A minibinder for the NADH:ubiquinone oxidoreductase 30kDa subunit domain

How does a small helical protein cover a surface where aromatic rings and leucines lie beside charged side chains and exposed loop backbone? The greasy groups favor burial, while the polar ones need partners to replace any water they lose. This is the problem posed by our target, the NADH:ubiquinone oxidoreductase 30kDa subunit domain-containing protein from Eubacteriales.

The target sequence is: MAEIINPADVLIDIDVTELLPKVMEFKTNGYRISQACAAYINEKYELSYSFTDLNTYEFITLRVVIDVDTEVPSISEIIPAAVFYENEMKELFGVKIKMINLDYDNKLYRINAKAPLGPKEGN

The starting minibinder, 67 residues long, is: RFYLIRILFEAEEEALEIAYKNGDKKAALEVAYKIVEIRAEKYKEDIENYDKVVKDFMKILEEEIFN

Computed backbone of the complex, before any changes:
């Protein structure tokens, strides 16, 4: 389970189409990604991308709320280290993240269930 | 249970602080690897290909530090 953000200094709700421009903005302004995670809540995904300024320690979270079949662009072209969180989000929750630069193909973790923390499969 | 990635980012944070603060990029990488070695070993069994994941992480971190 992802650690609860504490304290959250700034939370910005964005549309999924704003994700790449916003991540590029933070990268250009010297922020570093601290974490990214998914939650399955009320039949939707809530995606959180959290950034820290190394000088001020300002902590900013971008939150994207999407339907479970919405495709999400990978941020790994902008922030290569994000591939690890994105693989986890895809494998554990079933988030449809596209074009991850380093994709473990749902074989990051040794698990037998598909997307165990996401929507229930089947009937 | 699924703690490896958090440990990797803890190692990255400490490595980047060393590289930024002290200018010692080689020491930063050595510290990152050591943190991973010490803290992540017990979660190795949860990872399909642990050695590959750590290698991939260290390569990405090295590229970030040395640009």
């Amino acid at each position: 389970m992802a650690e609860i953000i504490n304290p959250a200094d700034v939370l910005i709700d964005i549309d999924v189409t704003e994700l790449l421009p916003k991540v590029m903005e933070f990268k250009t302004n010297g922020y570093r990604i601290s974490q990214a995670c998914a939650a399955y809540i009320n039949e939707k995904y809530e995606l959180s991308y959290s950034f820290t300024d190394l000088n001020t320690y300002e902590f900013i979270t971008l939150r994207v709320v999407i339907d479970v079949d919405t495709e999400v662009p990978s941020i790994s072209e902008i922030i290569p280290a994000a591939v690890f969180y994105e693989n986890e989000m895809k494998e554990l929750f079933g988030v449809k993240i596209k074009m991850i630069n380093l994709d473990y193909d749902n074989k990051l973790y040794r698990i037998n269930a598909k997307a165990p923390l996401g929507p229930k499969e089947g009937n | 249970r699924f703690y490896l990635i958090r440990i990797l980012f803890e190692a990255e944070e400490e490595a980047l602080e060393i590289a930024y603060k002290n200018g010692d990029k080689k020491a930063a990488l050595e510290v990152a690897y050591k943190i991973v070695e010490i803290r992540a070993e017990k979660y190795k069994e949860d990872i399909e290909n642990y050695d590959k994941v750590v290698k991939d992480f260290m390569k990405i971190l090295e590229e970030e530090i040395f640009n």

All structures and binding outcomes here are computed predictions, not measurements.

The binder's first and third helices meet the target around its Phe84, and a binder loop runs along target residues Lys107 to Arg110. Each candidate is made from, and compared with, the working design, meaning the best so far.

Q: What does Glu13Asn, in the binder's first helix, do?

A: Predicted binding stays about level. Glu13 only grazes target Arg32, whereas asparagine hydrogen bonds to it. The new bond may just offset the lost charge attraction, and the change is not kept.

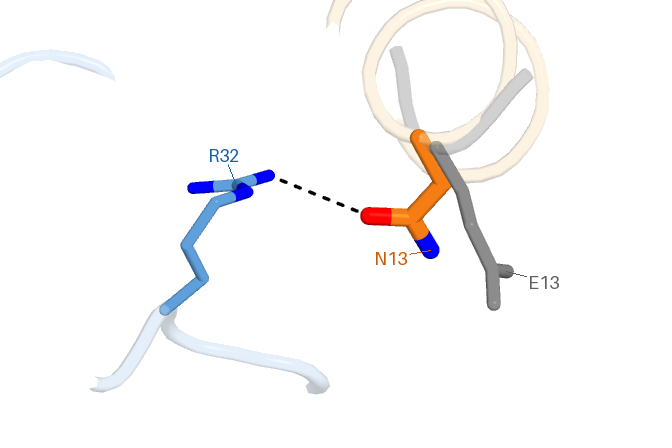
Glu13Asn beside target Arg32, with the old side chain gray, the new one orange and target residues blue. Throughout, dashed lines are the polar contacts of just the one model drawn; the text goes by what most predictions agree on, which may be fewer bonds.

Q: What about Ile5Val in the first helix together with Ile47Glu in the loop?

A: The pair is predicted to destabilize the complex severely. Ile5 rests against target Phe84, Tyr85 and Glu88, and Ile47 against target Tyr109, but the altered binder cannot be placed reliably. This candidate alone cannot tell us which change is responsible.

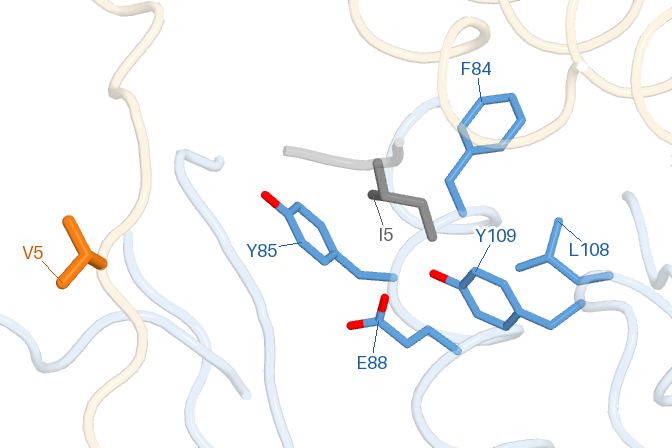
Ile5Val laid onto the earlier design's pose, near target Phe84, Tyr85 and Glu88.

Q: Does shortening a loop side chain, Glu45Asp, matter?

A: The modelled interaction hardly shifts, so Glu45 stays. Both residues hydrogen bond to target Arg110 through their backbone, which side chain length need not affect.

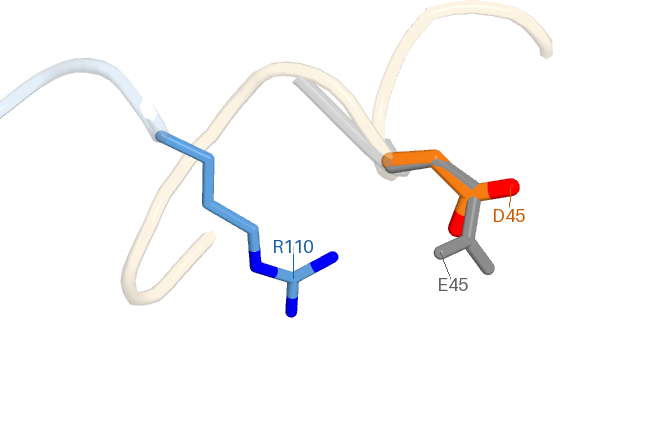
Glu45Asp beside target Arg110.

Q: And if the acid gives way to a ring, Glu45His?

A: This is expected neither to help nor to hurt, and is not adopted. The backbone bond to target Arg110 persists, suggesting that the main chain does the work here.

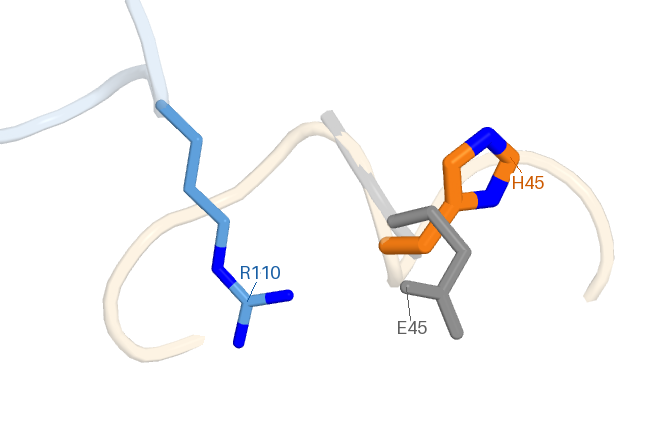
Glu45His beside target Arg110.

Q: How does the binder fare with Leu8Ile in the first helix and Glu64Tyr in the third?

A: It is a much poorer predicted binder. Leu8 lies against target Phe84, but isoleucine finds no lasting contact, while position 64 merely brushes target Arg32 with either residue. The lost packing is the likelier cause, though the changes are not separated.

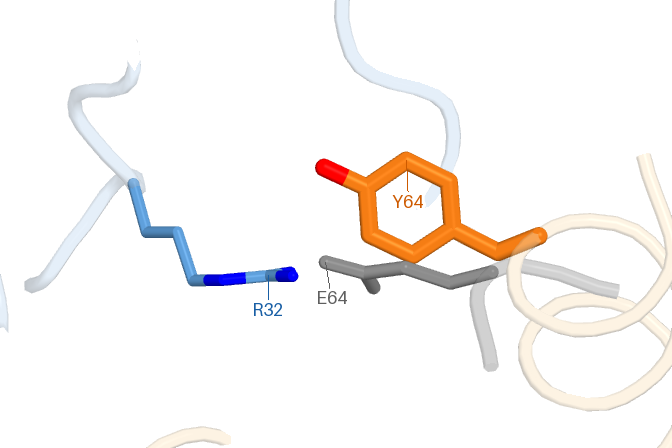
Glu64Tyr near target Arg32.

Q: What follows from Val53Ala in the third helix?

A: The modelled interaction gets far weaker. Val53 nestles among target Phe84, Tyr104 and Leu108, and with alanine no dependable binding arrangement emerges. Removing two methyl groups probably leaves this hydrophobic cluster underfilled.

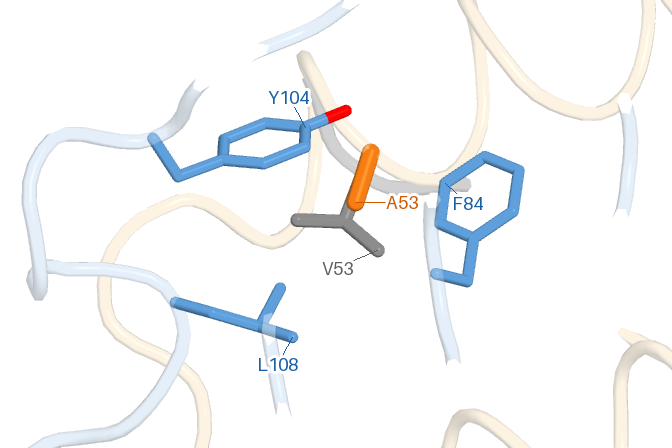
Val53Ala among target Phe84, Tyr104 and Leu108.

Q: Suppose the first helix takes Phe9Gly. What then?

A: The modelled interaction gets stronger, and this becomes the working design. Phe9 presses on target Ala81 and Tyr85, while glycine scarcely reaches the latter. Elsewhere, however, binder Ile5 gains target Leu108, binder Glu17 hydrogen bonds to target Tyr57, and binder Tyr20 meets target Leu54. Glycine usually costs a helix stability, but losing the bulky ring may let this one settle against more of the target.

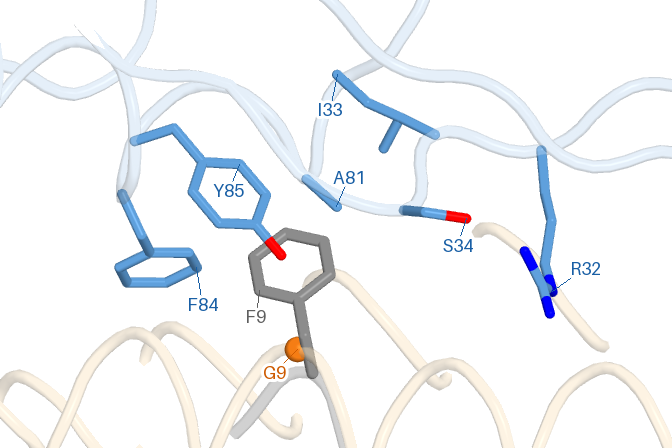
Phe9Gly with target residues including Arg32, Ala81, Phe84 and Tyr85.

Q: One turn away, what does Ile5Trp bring?

A: It is expected to hurt badly. Tryptophan keeps isoleucine's contacts with target Phe84, Tyr85 and Leu108, and adds hydrogen bonds to target Tyr85, Glu88 and Tyr109. Yet binder Phe2 loses target Ile111, and the new contacts of binder Glu17 and Tyr20 vanish. The large ring seems to gain locally by displacing the rest of the helix.

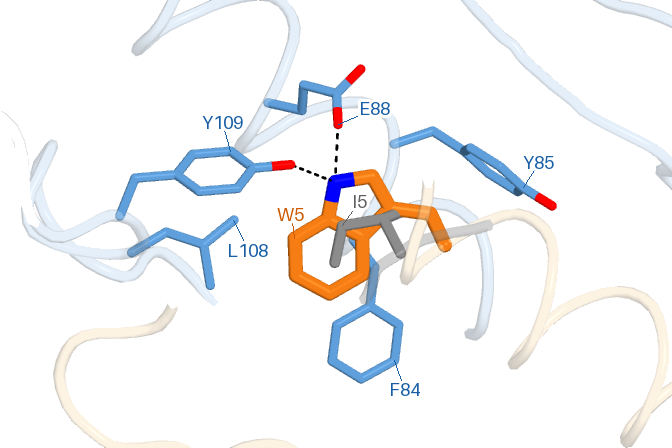
Ile5Trp among target Phe84, Tyr85, Glu88, Leu108 and Tyr109.

Q: How does Phe57Asn, in the third helix, turn out?

A: It is predicted to destabilize the complex greatly. Phe57 sits against target Phe84, and with asparagine the binder's position becomes uncertain. A small polar amide is presumably poor cover for an aromatic ring.

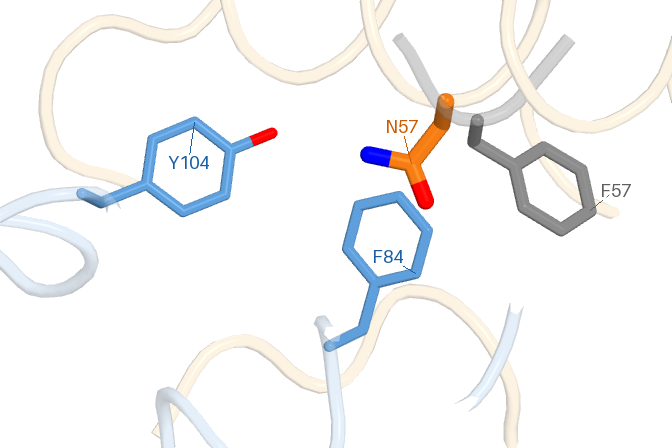
Phe57Asn laid onto the earlier design's pose, beside target Phe84 and Tyr104.

Q: What of Ile60Val, further along that helix?

A: This is a poorer predicted binder. Both residues touch target Pro80, Ala81 and Phe84, so the contacts do not explain the loss. Valine may simply fill the space less fully.

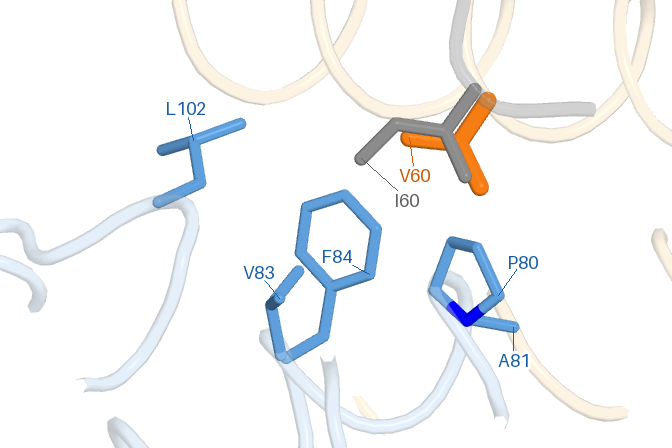
Ile60Val with target residues including Pro80, Ala81 and Phe84.

Q: What does Ile5Val do alone, now that the binder has Gly9?

A: It is predicted to stabilize the complex, and joins the working design. Valine keeps target Phe84 and Tyr85, and trades target Leu108 for Glu88. Given the tryptophan result, a compact side chain appears to fit best here.

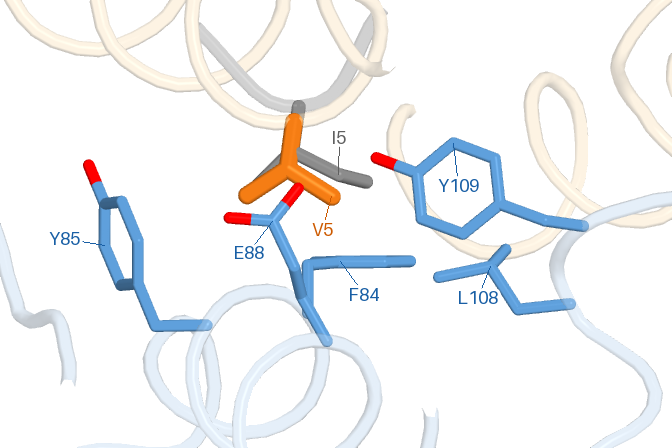
Ile5Val among target Phe84, Tyr85, Glu88, Leu108 and Tyr109.

Q: Back in the loop, what comes of Ile47Lys?

A: The modelled interaction gets much weaker. Ile47 leans on target Tyr109 and bonds through its backbone to target Arg110, while the lysine version has no trustworthy placement. Both candidates with a charge here fare badly, which suggests a nonpolar preference and casts suspicion on Ile47Glu in the earlier pair.

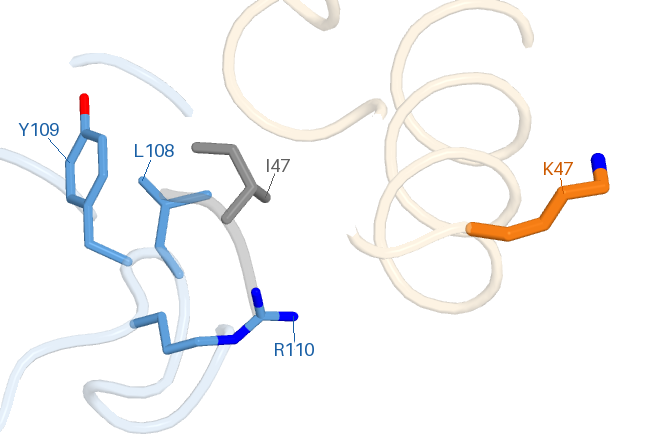
Ile47Lys laid onto the earlier design's pose, near target Leu108, Tyr109 and Arg110.

Q: What if two acids are replaced, Glu17Gln in the first helix and Asp56His in the third?

A: Together they are expected to hurt a great deal. Glu17 hydrogen bonds to target Tyr57, but glutamine holds no consistent contact. Histidine retains the packing of Asp56 against target Phe84 and Leu102 and its hydrogen bond to target Tyr104, and also leans on that ring. Binder Glu48 gains packing against target Arg110. The loss at position 17 may be to blame, but so may histidine's bulk.

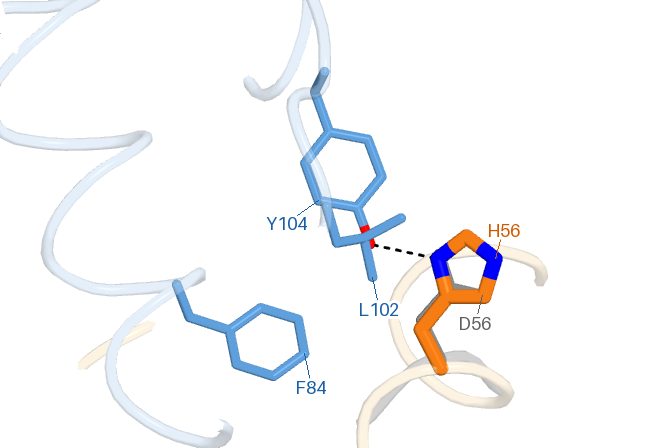
Asp56His beside target Phe84, Leu102 and Tyr104.

Q: And Asp56Glu, with the same charge on a longer side chain?

A: The modelled interaction gets weaker. Glutamate keeps target Leu102 and the bond to target Tyr104, but now packs against that tyrosine instead of target Phe84. Since the charge is unchanged, aspartate's shorter reach probably matters.

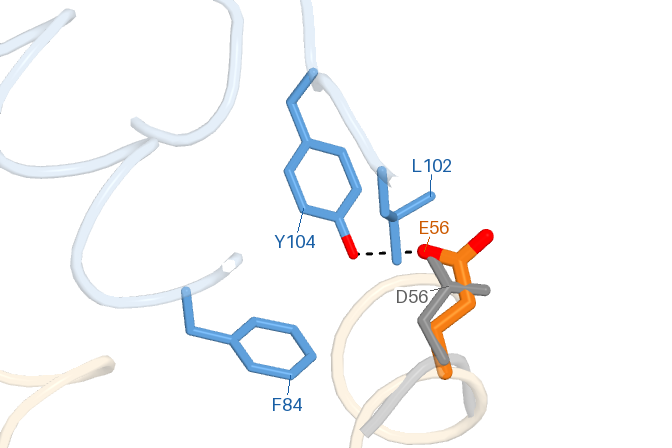
Asp56Glu beside target Phe84, Leu102 and Tyr104.

Q: How do Tyr20His in the first helix and Ile47Val in the loop work out?

A: They make a better predicted binder, and both enter the working design. Histidine keeps tyrosine's contact with target Leu54 and adds a hydrogen bond to target Asn55, though binder Lys21 loses its bond to the backbone of target Leu54. Valine gives up isoleucine's packing and backbone bond, only skimming target Leu108, Tyr109 and Arg110. The histidine bond is a plausible source of the gain, but neither change is tested alone.

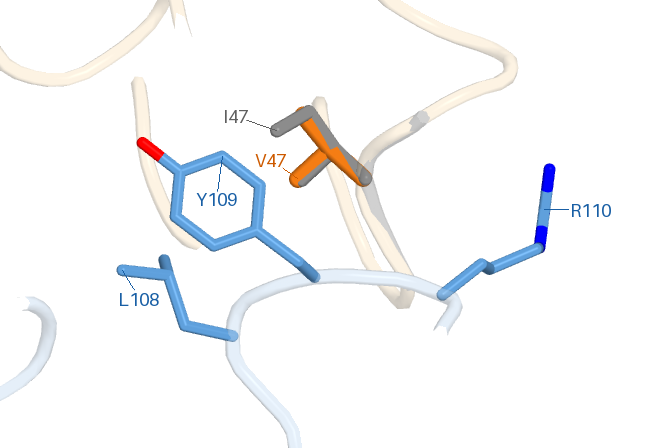
Ile47Val near target Leu108, Tyr109 and Arg110.

Q: What happens with Ile60Phe in the third helix?

A: It is predicted to destabilize the complex sharply. The ring keeps target Pro80 and Phe84, but leaves target Ala81 for Val83 and Leu102. With valine also poorer, this spot seems to select for isoleucine's size and shape.

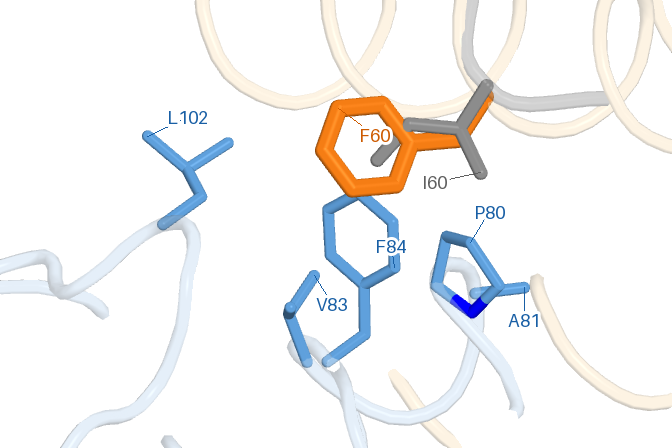
Ile60Phe among target Pro80, Ala81, Val83, Phe84 and Leu102.

Q: What about Phe2Asp, in the binder's opening loop, combined with Asp56Gln?

A: The result is a far poorer predicted binder. Phe2 lies against target Leu92, Tyr109 and Ile111, with a backbone bond to that tyrosine, whereas aspartate makes no stable contact. Gln56 keeps the bond to target Tyr104 but loses target Phe84, and binder Glu48 loses target Lys107. A carboxylate should suit a greasy patch badly, though both changes may contribute.

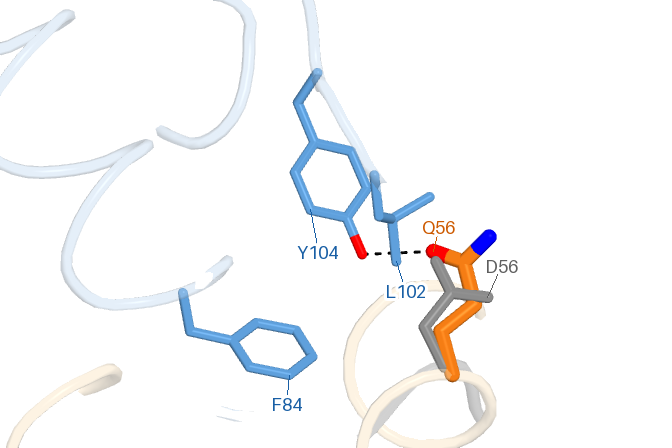
Asp56Gln beside target Phe84, Leu102 and Tyr104.

Q: Where does Phe2Trp leave us?

A: Predicted binding is essentially unchanged, and Phe2 stays. Tryptophan covers the same patch and reaches target Pro116 and Leu117, while binder Lys21 gains target Tyr57 and binder Val47 gains target Tyr109. The backbone bond from position 2 disappears, perhaps cancelling the extra packing.

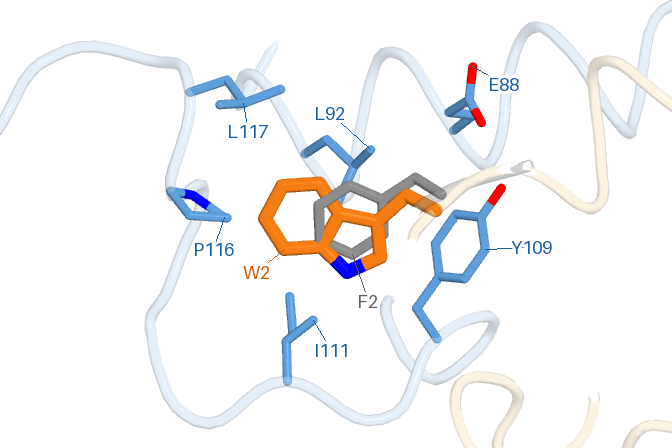
Phe2Trp with target residues including Leu92, Tyr109, Ile111, Pro116 and Leu117.

The best design overall carries Ile5Val, Phe9Gly, Tyr20His and Ile47Val. It is a far better predicted binder than the start, and its interface is modelled with confidence.

Its sequence is: RFYLVRILGEAEEEALEIAHKNGDKKAALEVAYKIVEIRAEKYKEDVENYDKVVKDFMKILEEEIFN

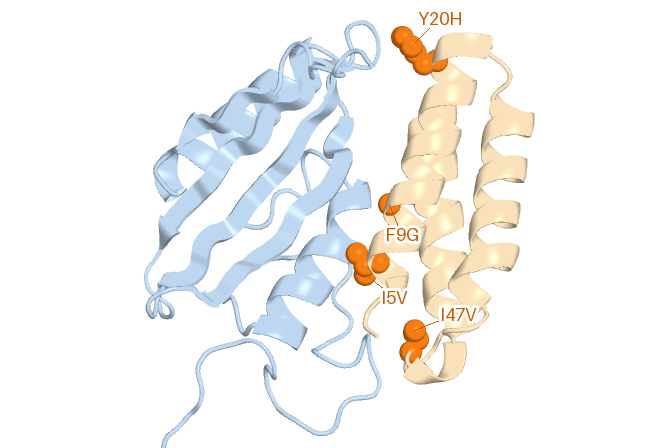
The final complex, with the target pale blue, the binder pale orange and side chains that differ from the start as orange spheres.

So what does this target want? The predictions favor closely fitted nonpolar cover around target Phe84, supplied by binder Val5, Leu8, Val53, Phe57 and Ile60. They prefer glycine to phenylalanine at binder position 9, and accept either phenylalanine or tryptophan at position 2.

Around that core, the favored design has a short acid, Asp56, bonding to target Tyr104, while its Glu13, Glu17 and His20 pair with target Arg32, Tyr57 and Asn55 respectively. Binder residues 45, 46 and 48 hold target Leu108 and Arg110 largely through backbone bonds, and position 45 tolerates different side chains.

The predictions argue against bulk at binder position 5, a smaller residue at 53, a small polar one at 57, a longer one at 56, resizing 60 in either direction, and charge at 47 or probably 2. Above all, they favor side chains that let the whole binder sit well, even when a larger residue would touch more of the target.